The binder covered a surface of a type II toxin-antitoxin system VapC family toxin from Acidimicrobiia where short helices, strands and loops met, placing nonpolar side chains among charged ones and exposed backbone.

Target: MALVVDDHLLLDLLTETHPAWLADELQRHTVYTTGSWFYRVALAMRRWTGSGALSSRLTDLDPADQRRLLDKIGQLPEWIGLIGPRVLVPVMADLAVHRQPNLLTAEALAAALVTEATICVSVDSPLLRSGAADLEIGYRLV

Starting 94-residue minibinder: RRFSRAEFERRRRFAESFLEKLLASGFKVSDDPFDPDGYSAEDIREIALIALNLYEEHGDFEPVARFLSRVFKDPEEAALAFRVFKEVYGEESQ

Co-folded model of the target and the binder:
């Protein structure tokens, strides 16, 4: 079973703020993320402002963990694949015609459709959950 | 999934072989990011690796055919890509 991980879960993985068993479980699967989700993580790490959902999580880390995260910026683990826009945009465009999801949701749904993956999140997204259900895409909150 | 160095090199070689055979069959790559019908060499390598993951996950060519039909809107291109995928997989699995 393939998985597409969201920005919150990706941040958990990069900061190692997840239970140890979670990374071990995910690594037994083919794991992808989207360009937009990776960009949002990188942006949160650069801003360190605490004003958004992702960046506020970073202000809660102690200085050693913050430094460790900064050392990892731009370093996606080899076991996580990044799905590019050339693969996704044709499917995203089809979704936009019929459902009009926002860009982030459309990209995630397209990624799951083309890879036959389950969408895996660490923070529930009702819009994404609803879109996944409509398309019979697996959705997993961890 | 975490890959050993040998597995990583095998996957890289698979993607390159797929690209080479696809080009040899007359498929055209495009470096123009604004060409709505164009695919770069990097796009083709990515497509090959996703297809390989699908085959290895399912043990069946059906998910591969379905994926290629979604990515390549031209049915002739999708069929060519599928034939090339099967050829490369057969050769690399020997």
């Amino acid at each position: 079973m393939a998985l597409v991980v969201d920005d919150h879960l990706l941040l958990d993985l990069l900061t190692e703020t997840h239970p140890a068993w979670l990374a071990d479980e995910l690594q037994r699967h083919t794991v992808y993320t989207t360009g937009s989700w990776f960009y949002r993580v990188a942006l949160a790490m650069r801003r360190w402002t605490g004003s958004g959902a992702l960046s506020s999580r970073l202000t809660d880390l102690d200085p050693a963990d913050q430094r460790r995260l900064l050392d990892k910026i731009g370093q996606l683990p080899e076991w996580i694949g990044l799905i590019g826009p050339r693969v996704l945009v044709p499917v995203m465009a089809d979704l936009a015609v019929h459902r009009q999801p926002n860009l982030l949701t459309a990209e995630a749904l397209a990624a799951a459709l083309v890879t036959e993956a389950t969408i895996c999140v660490s923070v529930d997204s009702p819009l994404l959950r609803s879109g996944a259900a409509d398309l019979e895409i697996g959705y997993r909150l961890v | 999934r975490r890959f050993s160095r040998a597995e990583f090199e095998r996957r890289r070689r698979f993607a390159e072989s797929f690209l080479e055979k696809l080009l040899a069959s007359g498929f055209k790559v495009s470096d123009d990011p604004f060409d709505p019908d164009g695919y770069s060499a990097e796009d083709i390598r990515e497509i090959a690796l996703i297809a390989l993951n699908l085959y290895e996950e399912h043990g069946d060519f059906e998910p591969v055919a379905r994926f290629l039909s979604r990515v390549f809107k031209d049915p002739e291109e999708a069929a060519l890509a599928f034939r090339v995928f099967k050829e490369v997989y057969g050769e690399e699995s020997q």

The binder's N-terminus lay against the target's His29 and Trp79, and a loop met Arg86. Its second helix ran past Val87, Tyr32 and Thr115, while its third reached Val114 and Glu116. All structures and binding effects here are predictions and may be mistaken.

Each candidate was made from, and compared with, the best design so far, called the incumbent. Replacements always refer to the binder.

## Candidate 1: several sites

R1K/R2V/F67L/E92L greatly increased predicted affinity and became the incumbent. Lys1 kept the backbone hydrogen bonds to the target's His29 and Trp79. Val2 packed against Gln27 and Trp79, which arginine had only grazed. Leu67 took over phenylalanine's contact with Val114, while position 92 stayed off the interface. The binder's Tyr39, Asp43 and Ile47 also settled against Val87. Closer nonpolar packing may have helped, but this candidate could not separate the replacements.

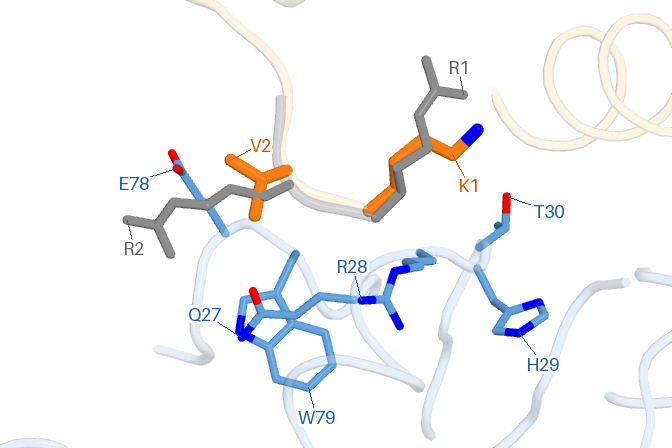
R1K/R2V beside the target's Gln27, His29 and Trp79, with old side chains gray, new ones orange and target residues blue. Dashes in these pictures mark polar contacts in a single prediction; the text counts only contacts that most of the models share.

## Candidate 2: the second helix

With I50M, the modelled interface deteriorated sharply. Isoleucine had rested on the target's Thr115; methionine reached toward Tyr32 and Ile83 instead, and the binder's Asp43 left Val87. A compact, branched side chain apparently fitted better than a long, flexible one.

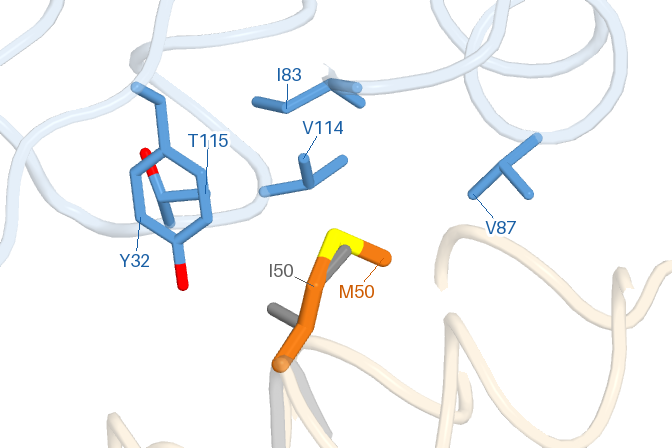
I50M among the target's Tyr32, Ile83 and Thr115.

## Candidate 3: across the binding face

Predicted affinity fell steeply with P36V/E46D/E57H/K73T. Glu46 had packed on the target's Ile83 and Val87 and hydrogen-bonded to the Gly84 backbone; the shorter aspartate held no steady contact. Val36 lost the backbone hydrogen bond to Arg86, His57 the one to Met1, and Thr73 the salt bridge to Asp94. Any of these losses could have contributed.

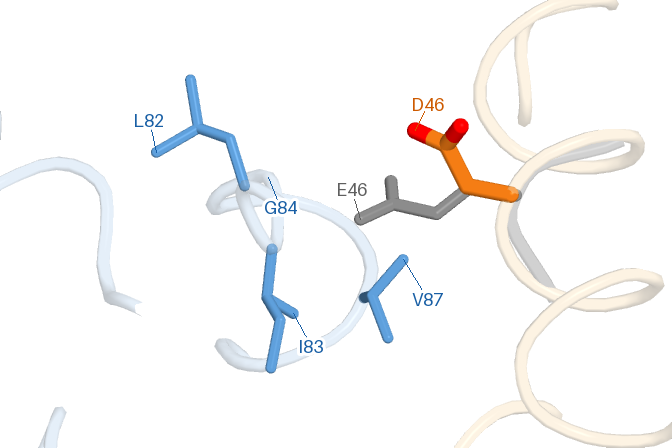
E46D near the target's Ile83, Gly84 and Val87.

## Candidate 4: position 46

E46R caused a large decrease in predicted affinity. Arginine only brushed the target's Leu82 and Val87, giving up glutamate's packing and its bond to Gly84. A carboxylate can accept a hydrogen bond from a backbone NH, which arginine cannot. Together with aspartate's lost contacts, this suggested that both chemistry and reach mattered.

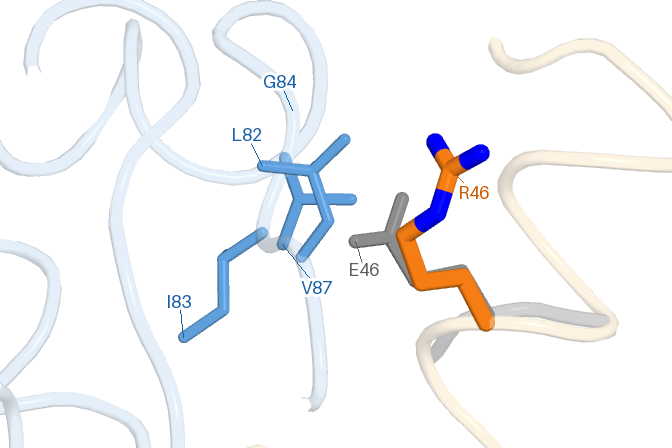
E46R beside the target's Leu82, Gly84 and Val87.

## Candidate 5: the N-terminus

K1V left predicted affinity essentially unchanged, and the incumbent stayed. Valine kept the backbone hydrogen bond to the target's His29 and packed against that residue, but lost the bond to Trp79. Since lysine had bonded through its main chain, its charge was probably dispensable.

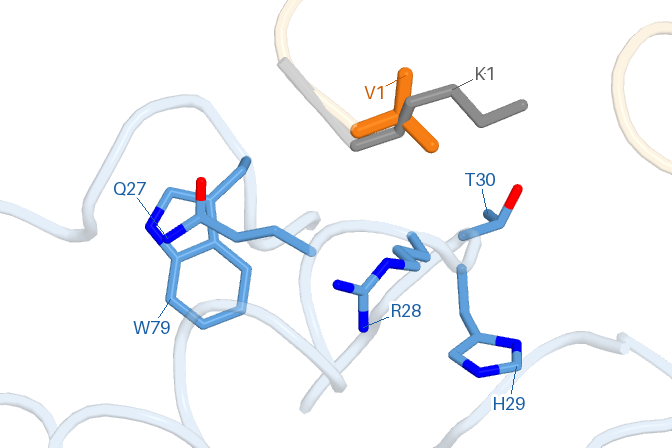
K1V next to the target's His29 and Trp79.

## Candidate 6: the second and third helices

L54K/E57S/L67Y/K73Y made the modelled interface deteriorate severely, leaving no reliable placement for the binder. In the incumbent, Leu54 had covered the target's Thr115 and Glu116, Glu57 had bonded to Met1, Leu67 had touched Val114, and Lys73 had paired with Asp94. Adding polarity at the leucine sites may have hurt, though the individual effects were unresolved.

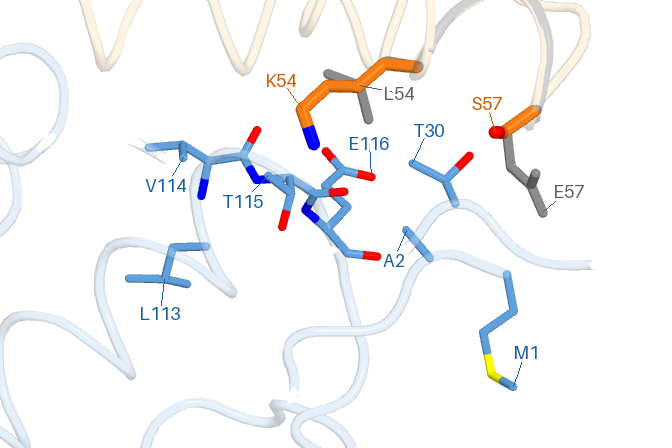
L54K/E57S laid onto the incumbent's pose, near the target's Met1, Thr115 and Glu116.

## Candidate 7: position 54

After L54A, predicted affinity dropped sharply, and the binding arrangement became uncertain. Alanine's methyl group could hardly replace leucine's packing on the target's Thr115 and Glu116. The position seemed to need nonpolar bulk.

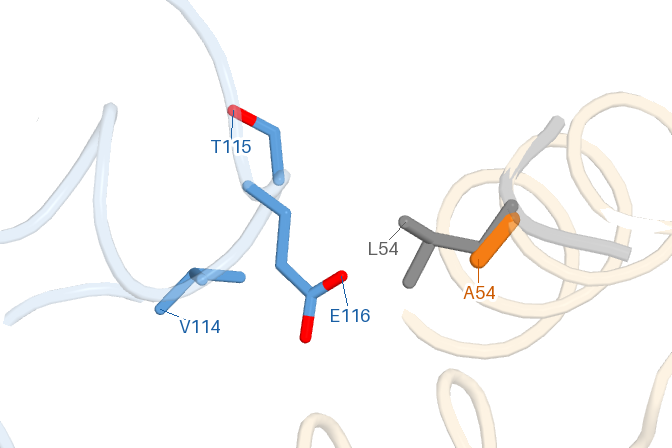
L54A opposite the target's Thr115 and Glu116.

## Candidate 8: the loop proline

P36Y decreased predicted affinity. Proline's backbone had hydrogen-bonded to the target's Arg86, whereas tyrosine made no lasting contact. New interactions with Arg86 from the binder's Asp35 and Asp43 did not compensate. Proline's rigid ring may have kept the loop's carbonyl suitably oriented.

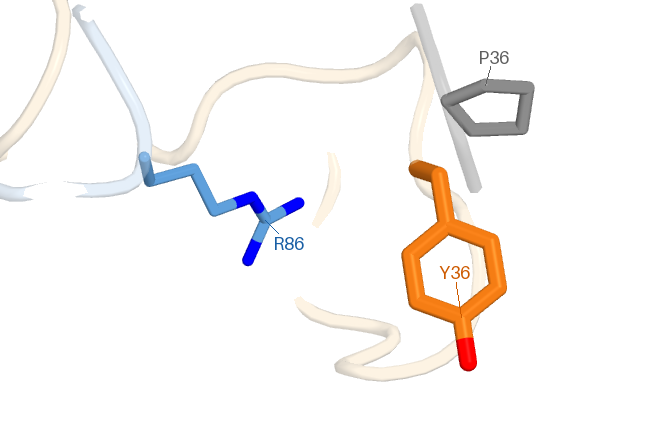
P36Y near the target's Arg86.

## Candidate 9: the third helix

The modelled interface deteriorated heavily under L67E, and no dependable pose emerged. Leucine, like the original phenylalanine, had packed on the target's Val114. Burying a carboxylate there would mean stripping away its water without offering a polar partner, a likely cause of the loss.

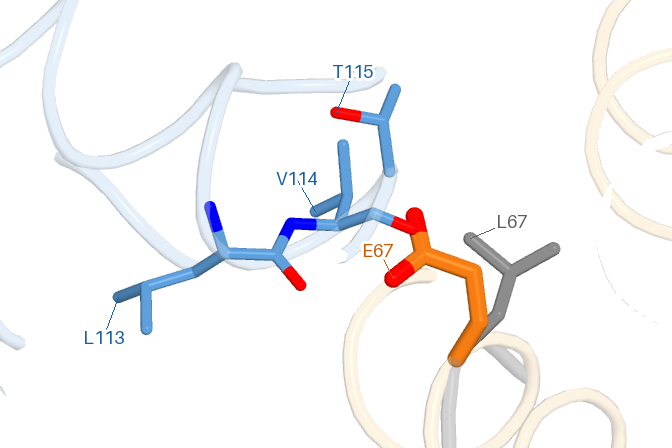
L67E laid onto the incumbent's pose, facing the target's Val114.

## Candidate 10: position 50

I50E greatly lowered predicted affinity, and the binder could not be placed with confidence. Isoleucine had sat against the target's Thr115, near Ile83 and Val87. These largely nonpolar surroundings probably disfavored a charge, while methionine had already suggested that hydrophobicity alone was insufficient.

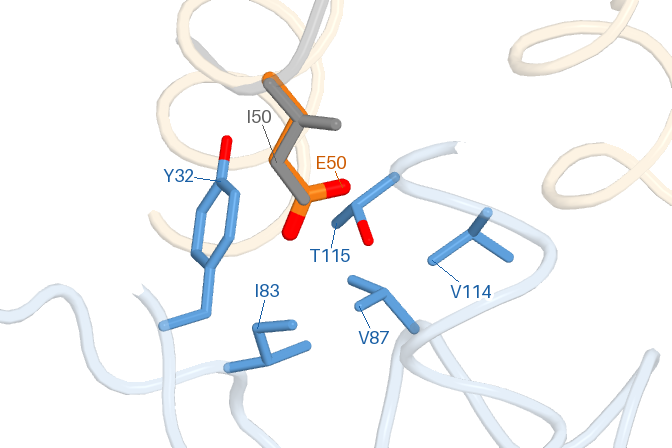
I50E laid onto the incumbent's pose, among the target's Ile83, Val87 and Thr115.

## Candidate 11: scattered positions

For S4T/R5E/P36E/F61Y, predicted affinity decreased by a wide margin. Positions 4, 5 and 61 had no steady target contact before or after. Glu36 merely skimmed the target's Arg86, losing proline's backbone bond, and the binder's Glu46 slipped off Val87. The loop replacement was a plausible cause, although indirect effects from the others remained possible.

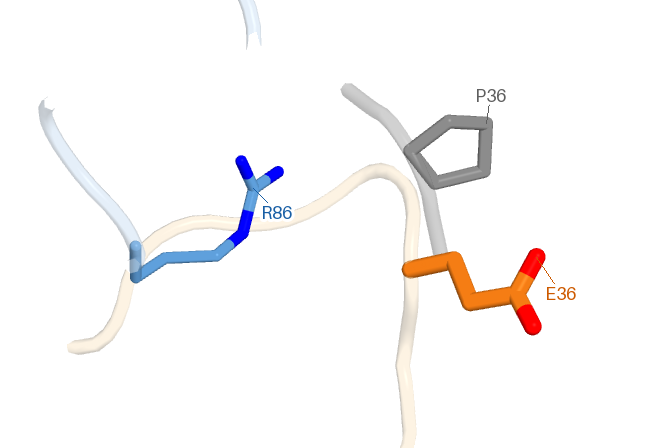
P36E beside the target's Arg86.

## Candidate 12: the first helix

F8L increased predicted affinity and was carried forward in the new incumbent. Phenylalanine had packed against the target's Glu78, which leucine scarcely reached. An aromatic ring may have been an awkward neighbor for that acidic residue, but the contacts alone did not explain the gain.

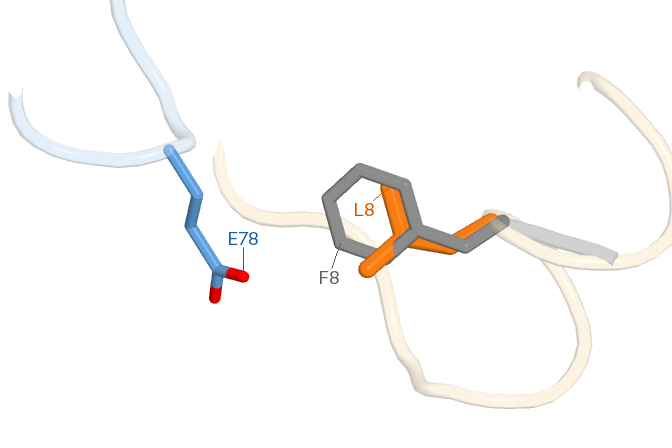
F8L near the target's Glu78.

## Candidate 13: the loop tyrosine

With Y39F, the modelled interface deteriorated. Tyrosine had packed on the target's Arg86 and Val87; phenylalanine retained only Arg86. The missing hydroxyl may have helped seat the ring, although it had shown no hydrogen bond to the target in the incumbent.

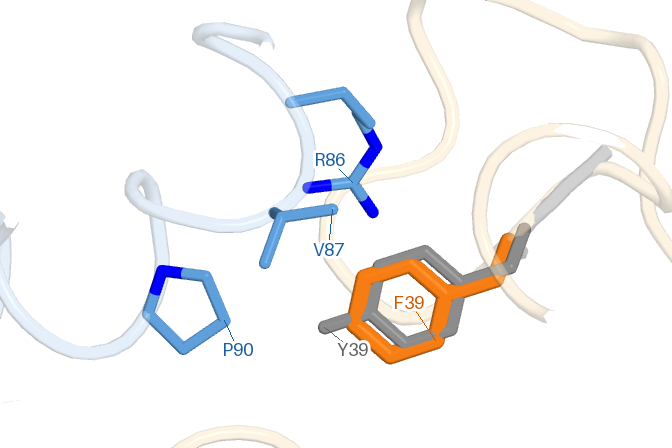
Y39F against the target's Arg86 and Val87.

## Candidate 14: position 36

P36E on its own produced a steep fall in predicted affinity. Despite its opposite charge, glutamate formed no steady contact with the target's Arg86, and proline's backbone bond disappeared. The binder's Asp35 bonded to Arg86 instead. As with valine and tyrosine, the lost contact pointed to a role for proline in shaping the loop.

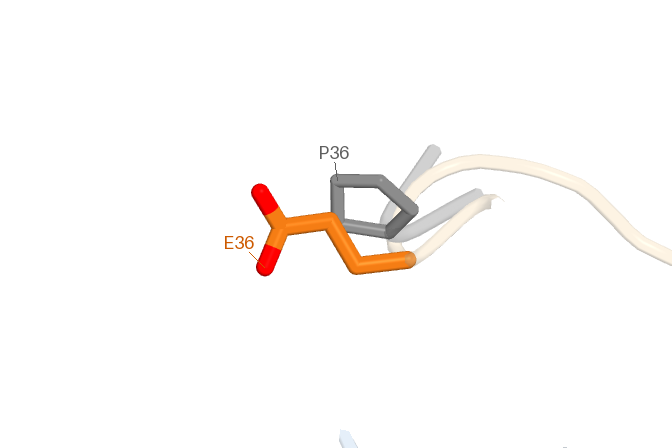
P36E, with no target residue close enough to be drawn.

## Candidate 15: loops and the second helix

F3W/D37E/E46L/I50F sharply reduced predicted affinity and left the pose undetermined. Phe3 and Asp37 had only lightly touched the target's Glu78 and Arg86, respectively. Leu46 could not reproduce glutamate's hydrogen bond to Gly84, and Phe50 may have crowded isoleucine's space beside Thr115. No single replacement could be blamed.

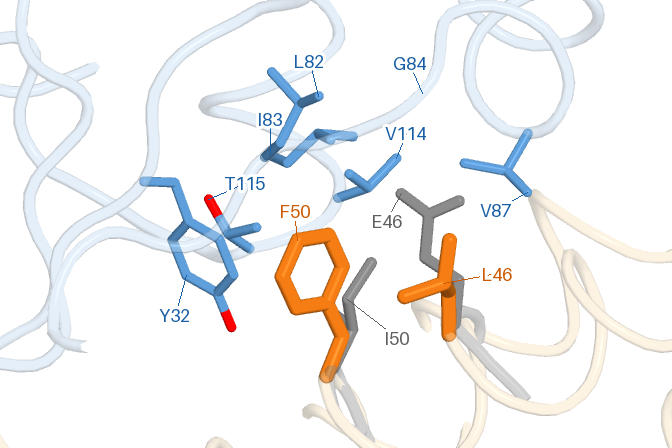
I50F/E46L laid onto the incumbent's pose, near the target's Ile83, Gly84, Val87 and Thr115.

## Candidate 16: the N-terminus, loop and second helix

A large deterioration of the modelled interface followed K1M/Y39E/D43F/I47K, with no trustworthy binding geometry. The binder's Tyr39, Asp43 and Ile47 had all packed around the target's Val87, so new charges and bulk may have disrupted that cluster. Position 1, which had bonded through its backbone and tolerated valine, seemed a less likely cause.

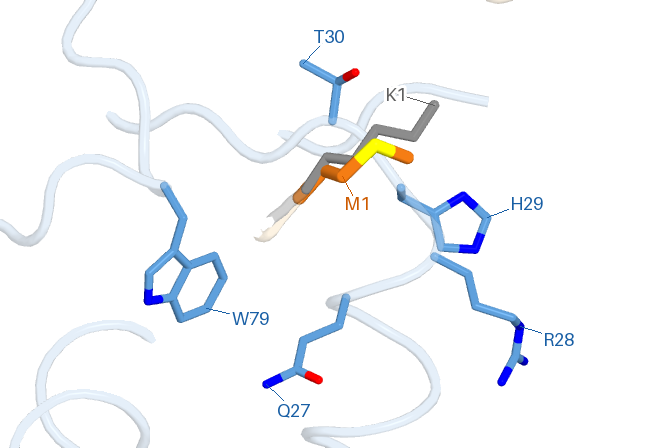
K1M near the target's His29 and Trp79.

## Candidate 17: position 71

Predicted affinity decreased greatly with V71W, and the binder's placement became unclear. Valine had been in only faint contact with the target's Val87, Pro90 and Val114. The space between them was probably too small for an indole ring.

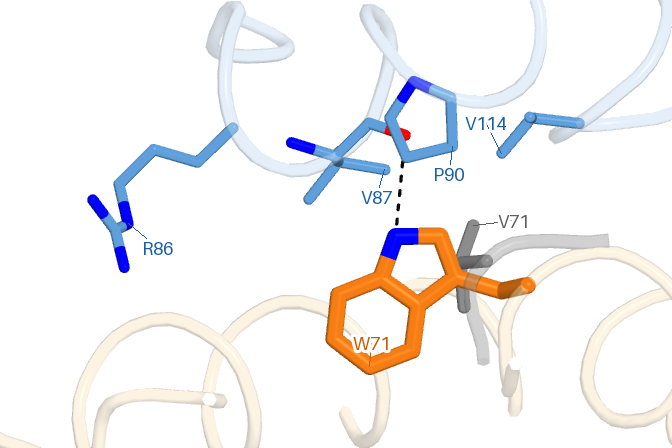
V71W among the target's Val87, Pro90 and Val114.

## Candidate 18: position 2

V2R, which restored the starting residue, decreased predicted affinity. Arginine packed on the target's Trp79 but lost valine's contact with Gln27, and the binder's Glu57 lost a hydrogen bond to Thr30. This reversal suggested that compact Val2 had supplied part of the first candidate's gain.

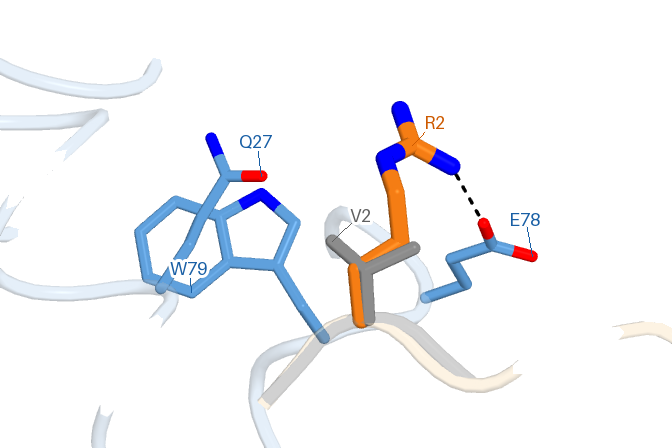
V2R beside the target's Gln27 and Trp79.

## Candidate 19: position 53

Under N53Y, the modelled interface deteriorated substantially. Asparagine had packed on the target's Thr30 and hydrogen-bonded to Tyr32. Tyrosine kept the Thr30 packing and bonded to the Ala2 backbone instead, while the binder's Tyr39 left Val87 and its Glu57 lost the Thr30 bond. The larger ring may have nudged the binder out of position.

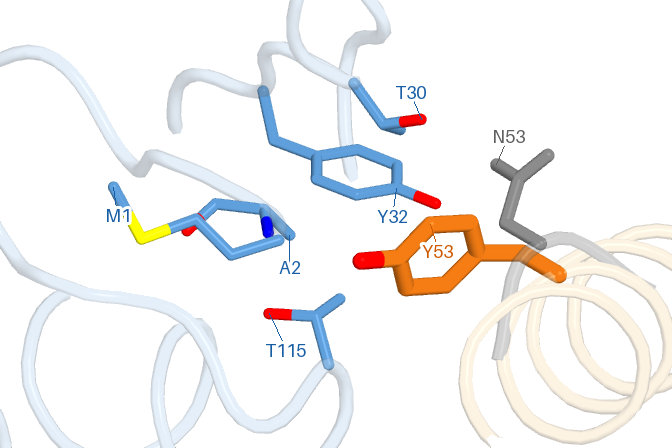
N53Y near the target's Ala2, Thr30 and Tyr32.

## What the predictions favored

The best design was candidate 12, carrying R1K/R2V/F8L/F67L/E92L. Its modelled interface was confidently placed, and its predicted affinity was far above that of the start.

Final sequence: KVFSRAELERRRRFAESFLEKLLASGFKVSDDPFDPDGYSAEDIREIALIALNLYEEHGDFEPVARLLSRVFKDPEEAALAFRVFKEVYGELSQ

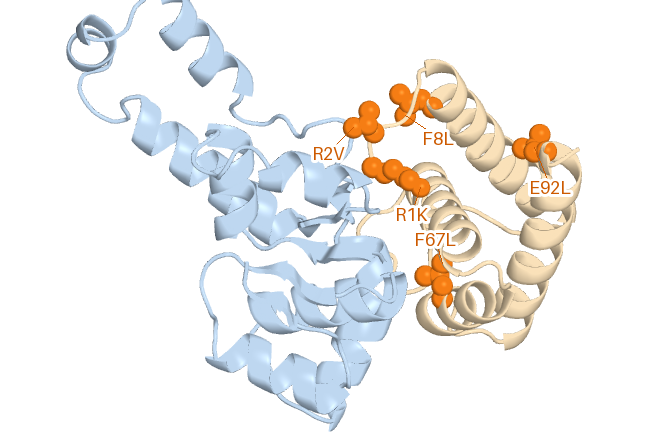
The final complex, with the target pale blue, the binder pale orange and side chains differing from the start as orange spheres.

The predictions favored well-fitted nonpolar side chains on the binder: Ile50 and Leu54 over the target's Thr115, Leu67 on Val114, and Val2 against Gln27 and Trp79. Leucine was preferred to phenylalanine at position 8, while position 1 accepted lysine or valine.

Around the target's Arg86 and Val87, they favored Pro36 for its backbone bond and Tyr39 for its packing, accompanied by Asp43 and Ile47. Polar side chains appeared to need the right reach, with Glu46 meeting the target's Gly84 backbone and Asn53 meeting Tyr32. The binder's Glu57 and Arg66 also bonded to Met1 and Glu116, respectively, but were never tested alone.

The predictions argued against negative charge at binder positions 50 and 67, positive charge at 46, shrinking Leu54, replacing Pro36, and large aromatic rings at 53 or 71.